# Nanobody mutants against an HPt domain-containing protein

The target was an HPt domain-containing protein from *Rhodovarius crocodyli*.

Target sequence: MTRAYEAIDKIRSEVSTDYAGHQPSAVELSRLRSSLHALRGAASHVSDALPLSHCTPELLQAEGTILLAATAEVQAFRRRHPLGRRAA

Starting nanobody, numbered sequentially along the chain: QVQLQESGGGLVQAGGSLRLSCAASGSIVSDLITGWYRQAPGKQRELVAVISFGGTNYADSVKGRFTISRDNAKNTVYLQMDSLRPEDTAVYYCNAISLSGGAKSYWGQGTQVTVSS

The predicted pose of the binder on its target:
């Protein structure tokens, strides 16, 4: 089972690879990286709480919500900065 | 300590619209991951929509009908609900996850939405 912080790390890596050398906006890419870093930190805190013998539905729901938020950030960024239009 | 106050629920006929508000205090909404959940009688609470810093996500059952948004000046998150159906009848809850202090989760008291046929 992939934890949210692991999935977010994969997303961060994919964004870094996809946009390496393609600079539609250095400021917007930096904001995305900061947002994903913050979301990854939150996901890690939730993951650390899960082994404490009281894994609650609220913790599992929070983990899922954080991952969906990270996905939403990347999807919005990719809509604003499509790779295929200019790179082709 | 984050506090959330929902408002805007009520009774509406099928096909109608409502806008729910979630006013936050104790933190600024730009530091929060905010979402709307709903719970119908006899069902488990389900995610409806989530808003992050620059993006949104929706449950499949509401895509194209509901829109989540944020007004940072009013420290408020909204859920615009259009084309309402009787199946949307539920208590709607605002949820916020703080990104500081260990990913703490906060809930509002809920607001009832009733959609009559």
């Amino acid at each position: 089972m992939t934890r949210a912080y692991e999935a977010i790390d994969k997303i961060r890596s994919e964004v870094s690879t996809d946009y390496a050398g393609h600079q539609p906006s250095a400021v917007e890419l930096s904001r995305l990286r900061s947002s994903l870093h913050a979301l990854r930190g939150a996901a890690s805190h939730v993951s650390d709480a899960l082994p404490l013998s009281h894994c609650t539905p609220e913790l599992l729901q929070a983990e899922g919500t954080i991952l969906l938020a990270a996905t939403a950030e990347v999807q919005a960024f990719r809509r604003r900065h499509p790779l295929g239009r200019r790179a082709a | 300590q984050v506090q959330l106050q929902e408002s805007g629920g009520g009774l509406v006929q099928a096909g109608g619209s409502l806008r729910l508000s979630c006013a936050a205090s104790g933190s600024i909404v730009s530091d929060l991951i905010t979402g709307w959940y709903r719970q119908a009688p006899g069902k488990q609470r389900e995610l409806v929509a989530v808003i992050s810093f620059g993006g949104t996500n929706y449950a499949d059952s509401v895509k194209g009908r509901f829109t989540i948004s944020r007004d940072n000046a009013k420290n408020t998150v909204y859920l615009q609900m259009d084309s309402l159906r009787p199946e949307d009848t539920a208590v709607y809850y605002c949820n916020a996850i703080s990104l500081s202090g260990g990913a703490k989760s906060y809930w509002g008291q809920g607001t009832q939405v009733t959609v009559s046929s």

All structures and mutation effects were inferred from computational predictions, and none was measured.

## 1. I33->Y and I97->L

Together, I33->Y and I97->L left the nanobody a much weaker predicted binder. In the starting design, CDR1 residue I33 lay against target L39 and A69, and CDR3 residue I97 against target A62, T65 and I66. The mutant could not be placed reliably. A bulky ring or altered branching may have spoiled this close fit.

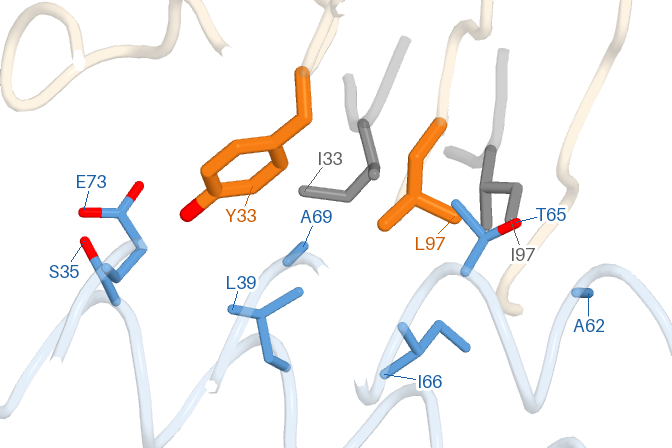
I33->Y and I97->L near target L39, A62, T65, I66 and A69, with old side chains gray, new ones orange and target residues blue. Only one of the repeated predictions is pictured each time, with dashes for its possible hydrogen bonds; only those that persist from model to model count as bonds in the text.

## 2. S52->T and A103->G

The pair S52->T and A103->G was predicted to make binding far worse. CDR2 residue S52 had touched target A69 and E73 and hydrogen-bonded to the latter, while CDR3 residue A103 met target A42. No dependable complex emerged. Threonine adds a methyl group and glycine removes one, but their effects could not be separated.

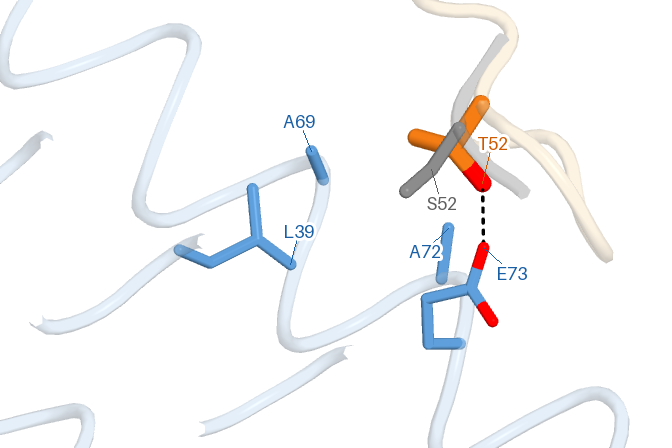
S52->T near target A69, A72 and E73.

## 3. S52->T and G55->A

Relative to the current lead, still the starting design, S52->T with G55->A weakened the modelled association. Binder G55 had only grazed target A72, E73 and A76. Both mutations added bulk to the CDR2 turn near target E73, but the binding position was too uncertain to show a cause.

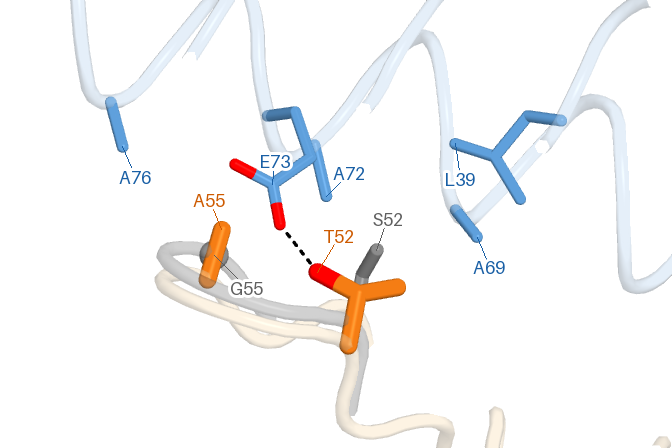
S52->T and G55->A near target A69, A72, E73 and A76.

## 4. I33->M and G55->T

With I33->M and G55->T, the complex was expected to be much less stable. A flexible chain replaced the isoleucine facing target L39 and A69, and a branched residue entered the CDR2 turn. Either could have been responsible, and the model settled on no clear arrangement.

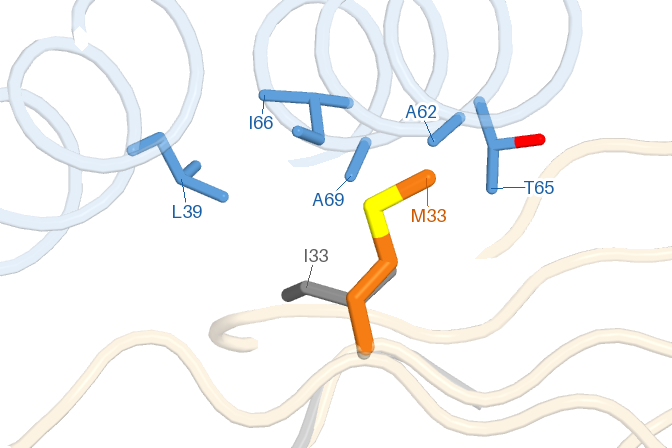
I33->M near target L39, I66 and A69, with the mutant overlaid on the earlier design's pose.

## 5. G54->P and A103->L

For the mutant carrying G54->P and A103->L, predicted binding deteriorated. The backbone of binder G54 had hydrogen-bonded to target E73, whereas proline, which has no amide hydrogen, only brushed target E73 and R80. Binder L103 met target I66 instead of A42. The lost bond was a plausible cause, although CDR3 packing also changed.

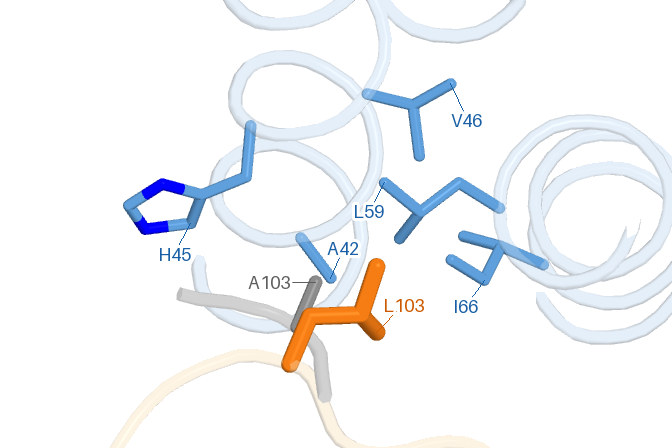
A103->L near target A42, H45, V46 and I66.

## 6. S52->D and G55->N

Given S52->D and G55->N, the nanobody was predicted to bind far worse. Aspartate replaced the hydroxyl bonded to target E73 with a like charge, making repulsion likely, while asparagine enlarged the turn. No trustworthy structure was available to check this explanation.

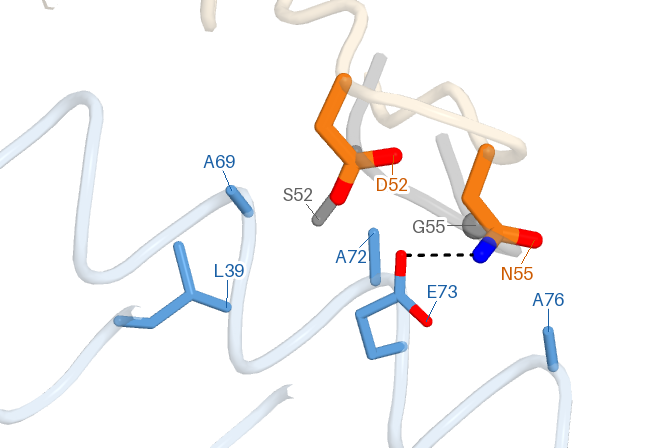
S52->D and G55->N near target A69, A72, E73 and A76.

## 7. N95->Y

N95->Y left the nanobody a much stronger predicted binder. At the base of CDR3, N95 had made no consistent target contact, but tyrosine reached target T65. Binder I33 also gained target I66, while binder S52 lost its packing against target A69 and E73 but kept its hydrogen bond. The ring probably filled space that asparagine had left open. This mutant became the current lead.

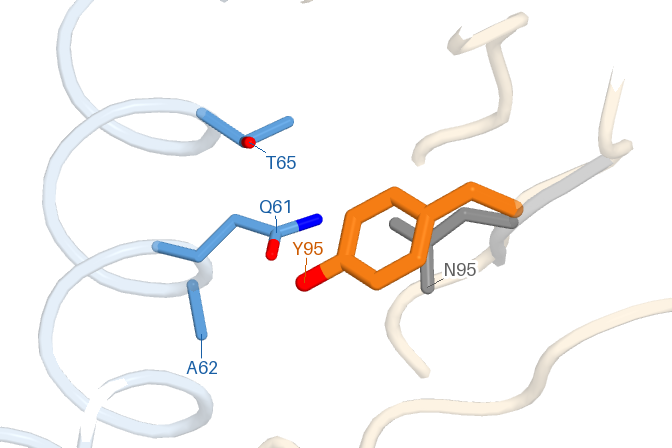
N95->Y near target Q61, A62 and T65.

## 8. S52->T and G55->A

On the new lead, S52->T and G55->A made modelled binding worse. Binder T52 kept the hydrogen bond to target E73 and added contact with target A69. Binder A55 retained the backbone bond to target E73 that G55 made in this lead, and packed against target A72 and E73. These added contacts did not explain the decline.

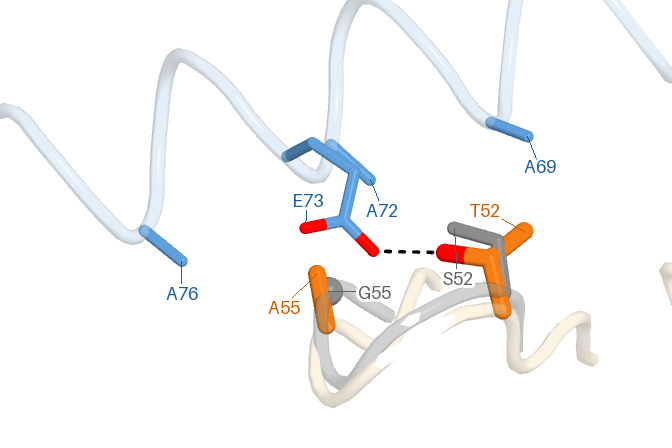
G55->A and S52->T near target A69, A72, E73 and A76.

## 9. V50->M and L99->I

Relative to the current lead, V50->M with L99->I strengthened the predicted association. In CDR2, V50 had only skimmed target T65 and L68, whereas the longer methionine rested on target L68 and A69. In CDR3, isoleucine turned the glancing contacts of L99 with target A38, L39 and A42 into firm packing.

Binder S52 regained contact with target A69 and E73, although binder I33 lost target L39 and I66, and binder F53 lost target S35. Better nonpolar fit at either mutated site could have accounted for the gain. Both mutations were carried forward.

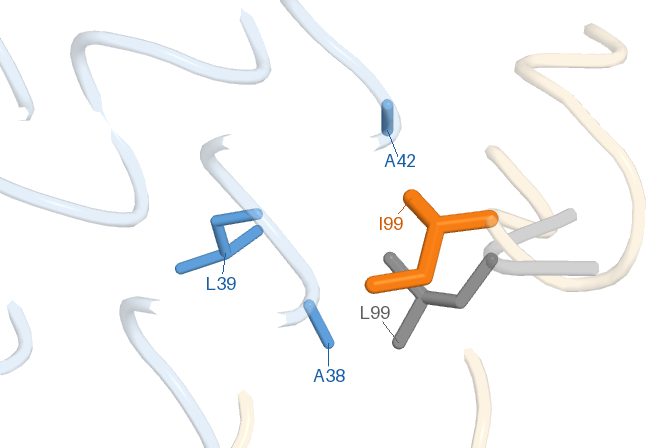
L99->I near target A38, L39 and A42.

## 10. G55->P and Y95->F

Once the nanobody acquired G55->P and Y95->F, the computed complex was much less stable. Binder P55 packed against target A72, E73 and A76, but the backbone bonds from binder positions 54 and 55 to target E73 both disappeared. Binder F95 kept target T65 but lost Q61, which tyrosine had reached in the current lead.

Binder Y37 also lost a hydrogen bond to target Q61, and binder S52 its packing on target E73, while binder M50 gained target T65. Polar contacts thus suffered at two sites, and either loss may have mattered.

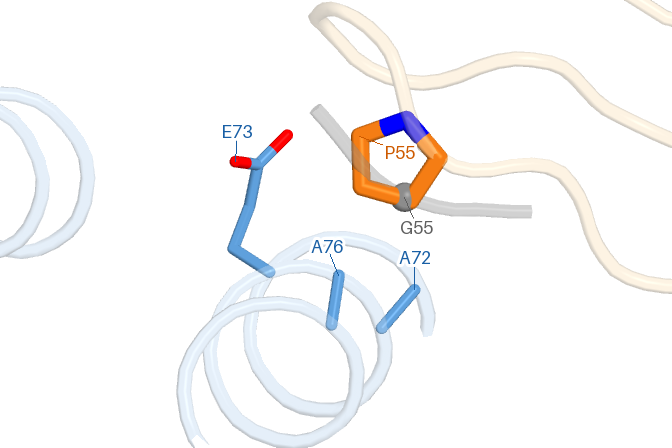
G55->P near target A72, E73 and A76.

## 11. G55->A and S100->Y

For the G55->A and S100->Y mutant, predicted binding improved. Binder A55 preserved the backbone bond to target E73 and laid its methyl group against target A72 and E73. In CDR3, S100 had lacked a regular partner, whereas tyrosine reached target A38.

Binder I33 and F53 recovered the contacts lost in mutant 9, while binder S52 stopped packing against target A69 and E73, and binder I99 lost target A42. Both mutations entered the lead, with neither isolated as the cause. The contrast with mutants 3 and 8 suggested that T52 had been the liability there, or that A55 depended on its context.

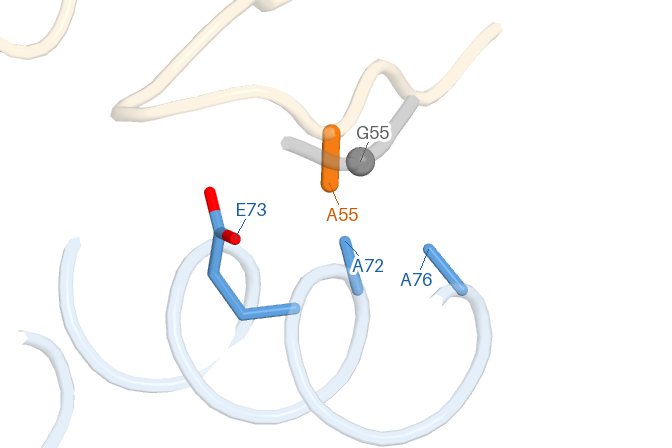
G55->A near target A72, E73 and A76.

## 12. I33->L and Y95->D

With I33->L and Y95->D, the nanobody was expected to bind worse. Binder L33 kept target I66 and A69 but exchanged L39 for T65. Binder D95 made no lasting contact where tyrosine had covered target Q61 and T65. Like the original asparagine, aspartate was probably too short, although the leucine may have contributed.

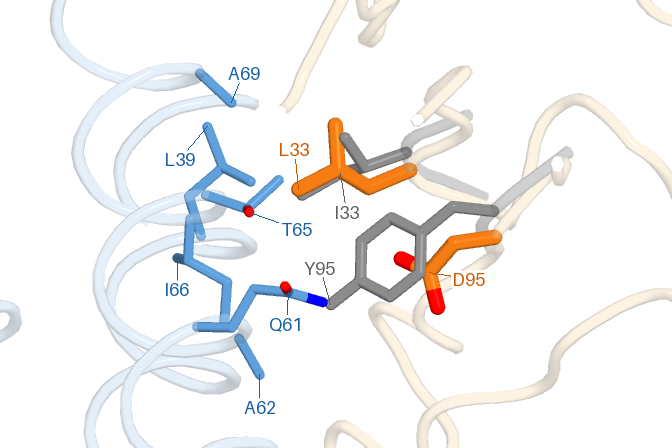
I33->L and Y95->D near target L39, Q61, T65, I66 and A69.

## 13. Y95->W

Y95->W left the nanobody a weaker predicted binder. Tryptophan still touched target T65, which binder M50 now reached as well, but it lost target Q61, as phenylalanine had. An aromatic ring alone therefore seemed insufficient, and tyrosine's shape or hydroxyl probably suited this partly polar patch better.

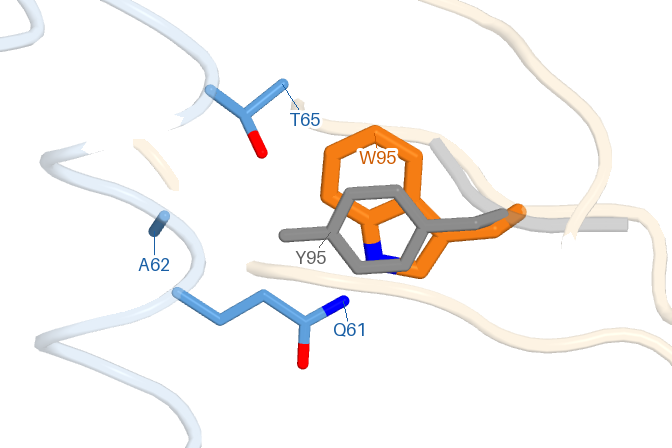
Y95->W near target Q61, A62 and T65.

## 14. N57->W

N57->W made no appreciable difference to modelled binding. Both side chains at this CDR2 position rested on target L68, and the only new contact was between binder F53 and target A38. The larger ring found no further partner, and the lead kept N57.

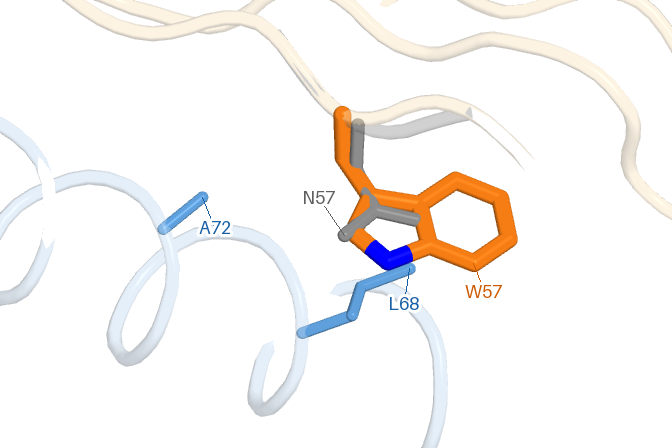
N57->W near target L68 and A72.

## 15. S52->D and Y95->W

Relative to the current lead, S52->D with Y95->W greatly weakened the predicted association. They replaced the serine bonded to target E73 and the tyrosine on target Q61 and T65, and no credible pose remained. Y95->W alone had cost less, so aspartate apparently added to the damage, consistent with repulsion from target E73.

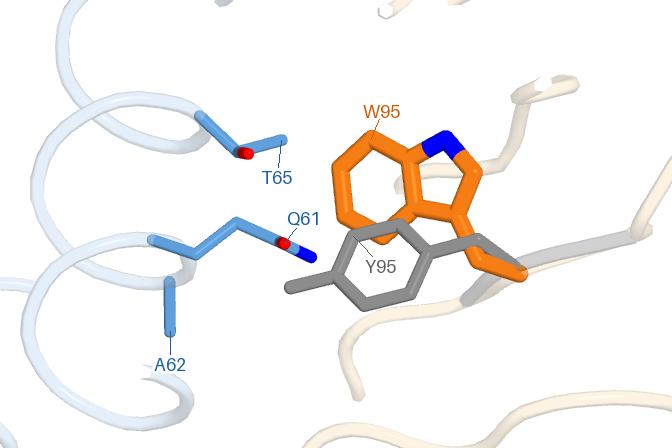
Y95->W near target Q61, A62 and T65, with the mutant overlaid on the earlier design's pose.

## 16. I99->F

With I99->F, the complex was predicted to be much less stable. Binder I99 had fitted against target A38 and L39, whereas phenylalanine retained only L39. Since leucine and isoleucine had both been accommodated, the rigid ring was probably too large or the wrong shape for this site.

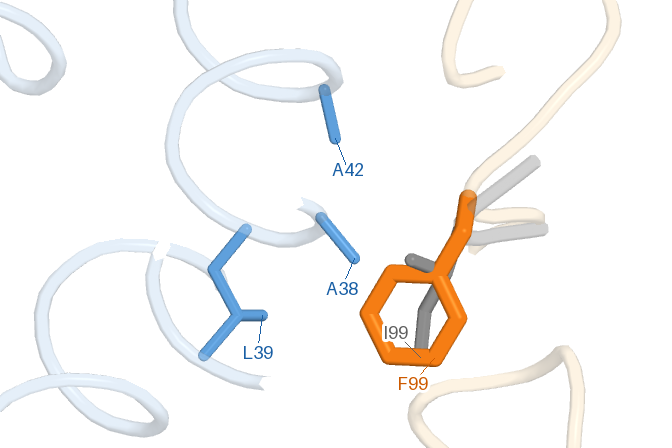
I99->F near target A38, L39 and A42.

## 17. F53->Y and I97->V

For the F53->Y and I97->V mutant, computed binding remained about the same. Binder Y53 preserved the contacts with target S35, L39 and E73, including the backbone bond, and binder V97 still met target A62, T65 and I66. Binder I33 gained target T65 and binder S52 gained target A69, while binder Y37 lost target Q61. The conservative pair appeared tolerated but was not adopted.

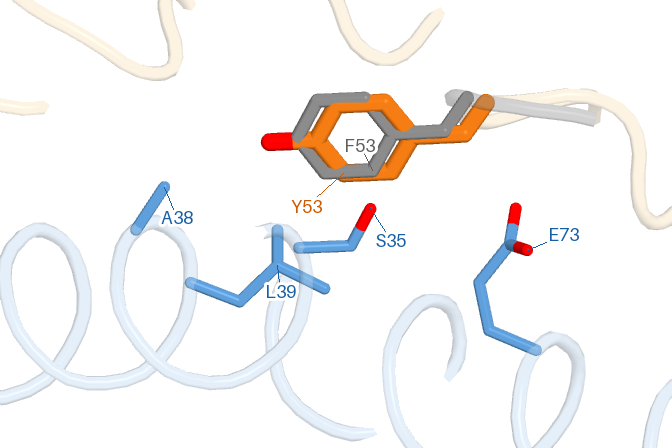
F53->Y near target S35, A38, L39 and E73.

## 18. G54->Q

Given G54->Q, the nanobody was expected to bind about equally well. Unlike proline, glutamine kept the backbone hydrogen bond to target E73, and its side chain added no contact. The main chain seemed to be what mattered here, and the lead retained glycine.

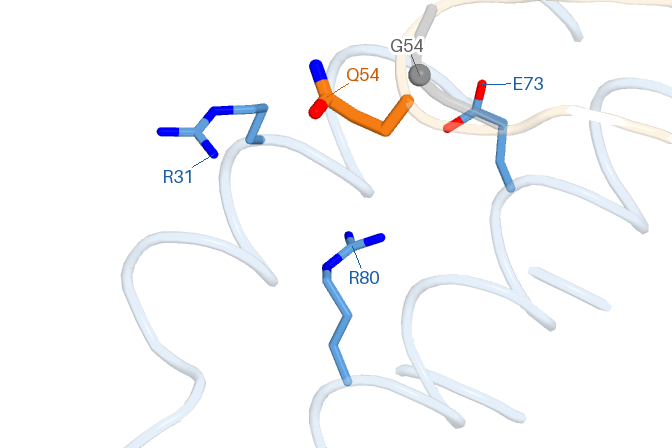
G54->Q near target R31, E73 and R80.

## 19. S52->N and T56->R

S52->N with T56->R left the nanobody a weaker predicted binder. Binder N52 kept the hydrogen bond to target E73, added one to the backbone of target A69, and packed against both. Binder R56 found no stable partner where threonine had lightly touched target A72, and binder Y37 lost target Q61. These small losses did not clearly explain the result, and the lead was unchanged.

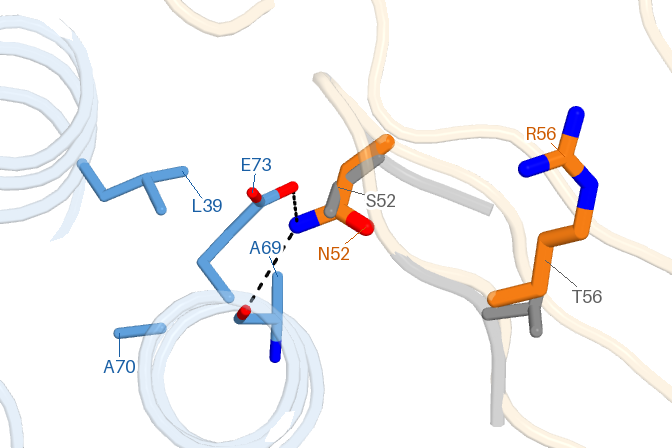
S52->N and T56->R near target L39, A69, A70 and E73.

## Final design and target preferences

The best design was mutant 11, which carried V50->M, G55->A, N95->Y, L99->I and S100->Y. It had a confidently modelled interface and was predicted to bind far better than the starting nanobody.

Final sequence: QVQLQESGGGLVQAGGSLRLSCAASGSIVSDLITGWYRQAPGKQRELVAMISFGATNYADSVKGRFTISRDNAKNTVYLQMDSLRPEDTAVYYCYAISIYGGAKSYWGQGTQVTVSS

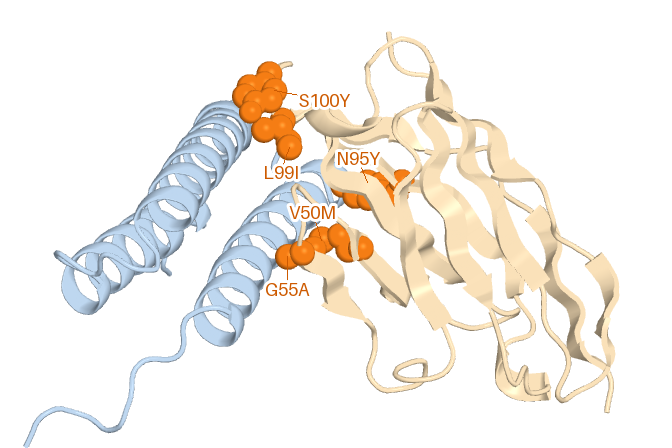
The whole final complex, with the target pale blue, the binder pale orange and side chains that differ from the start as orange spheres.

The predictions favored close aliphatic packing on the target's helices: binder I33 on target L39, I66 and A69, M50 on L68 and A69, I97 on A62, T65 and I66, and I99 on A38 and L39. Binder Y100 and A103 extended this cover to target A38 and A42. The clearest single preference was tyrosine at binder position 95, spanning target Q61 and T65, beside framework residues Y37 and W107, which also met target Q61.

Target E73 was the polar anchor, bonded to the binder's S52 hydroxyl and the backbone of residues 53 to 55. The favored turn had an aromatic residue at 53, facing target S35 and L39, and a small one at 55. Binder positions 54 and 57 tolerated glutamine and tryptophan, respectively, without benefit.

The predictions disfavored phenylalanine at binder position 99 and tryptophan at 95. Proline at 54 or 55, an acid at 52, and all other tested replacements of S52 or I33 also accompanied weaker modelled binding, though always alongside a second mutation.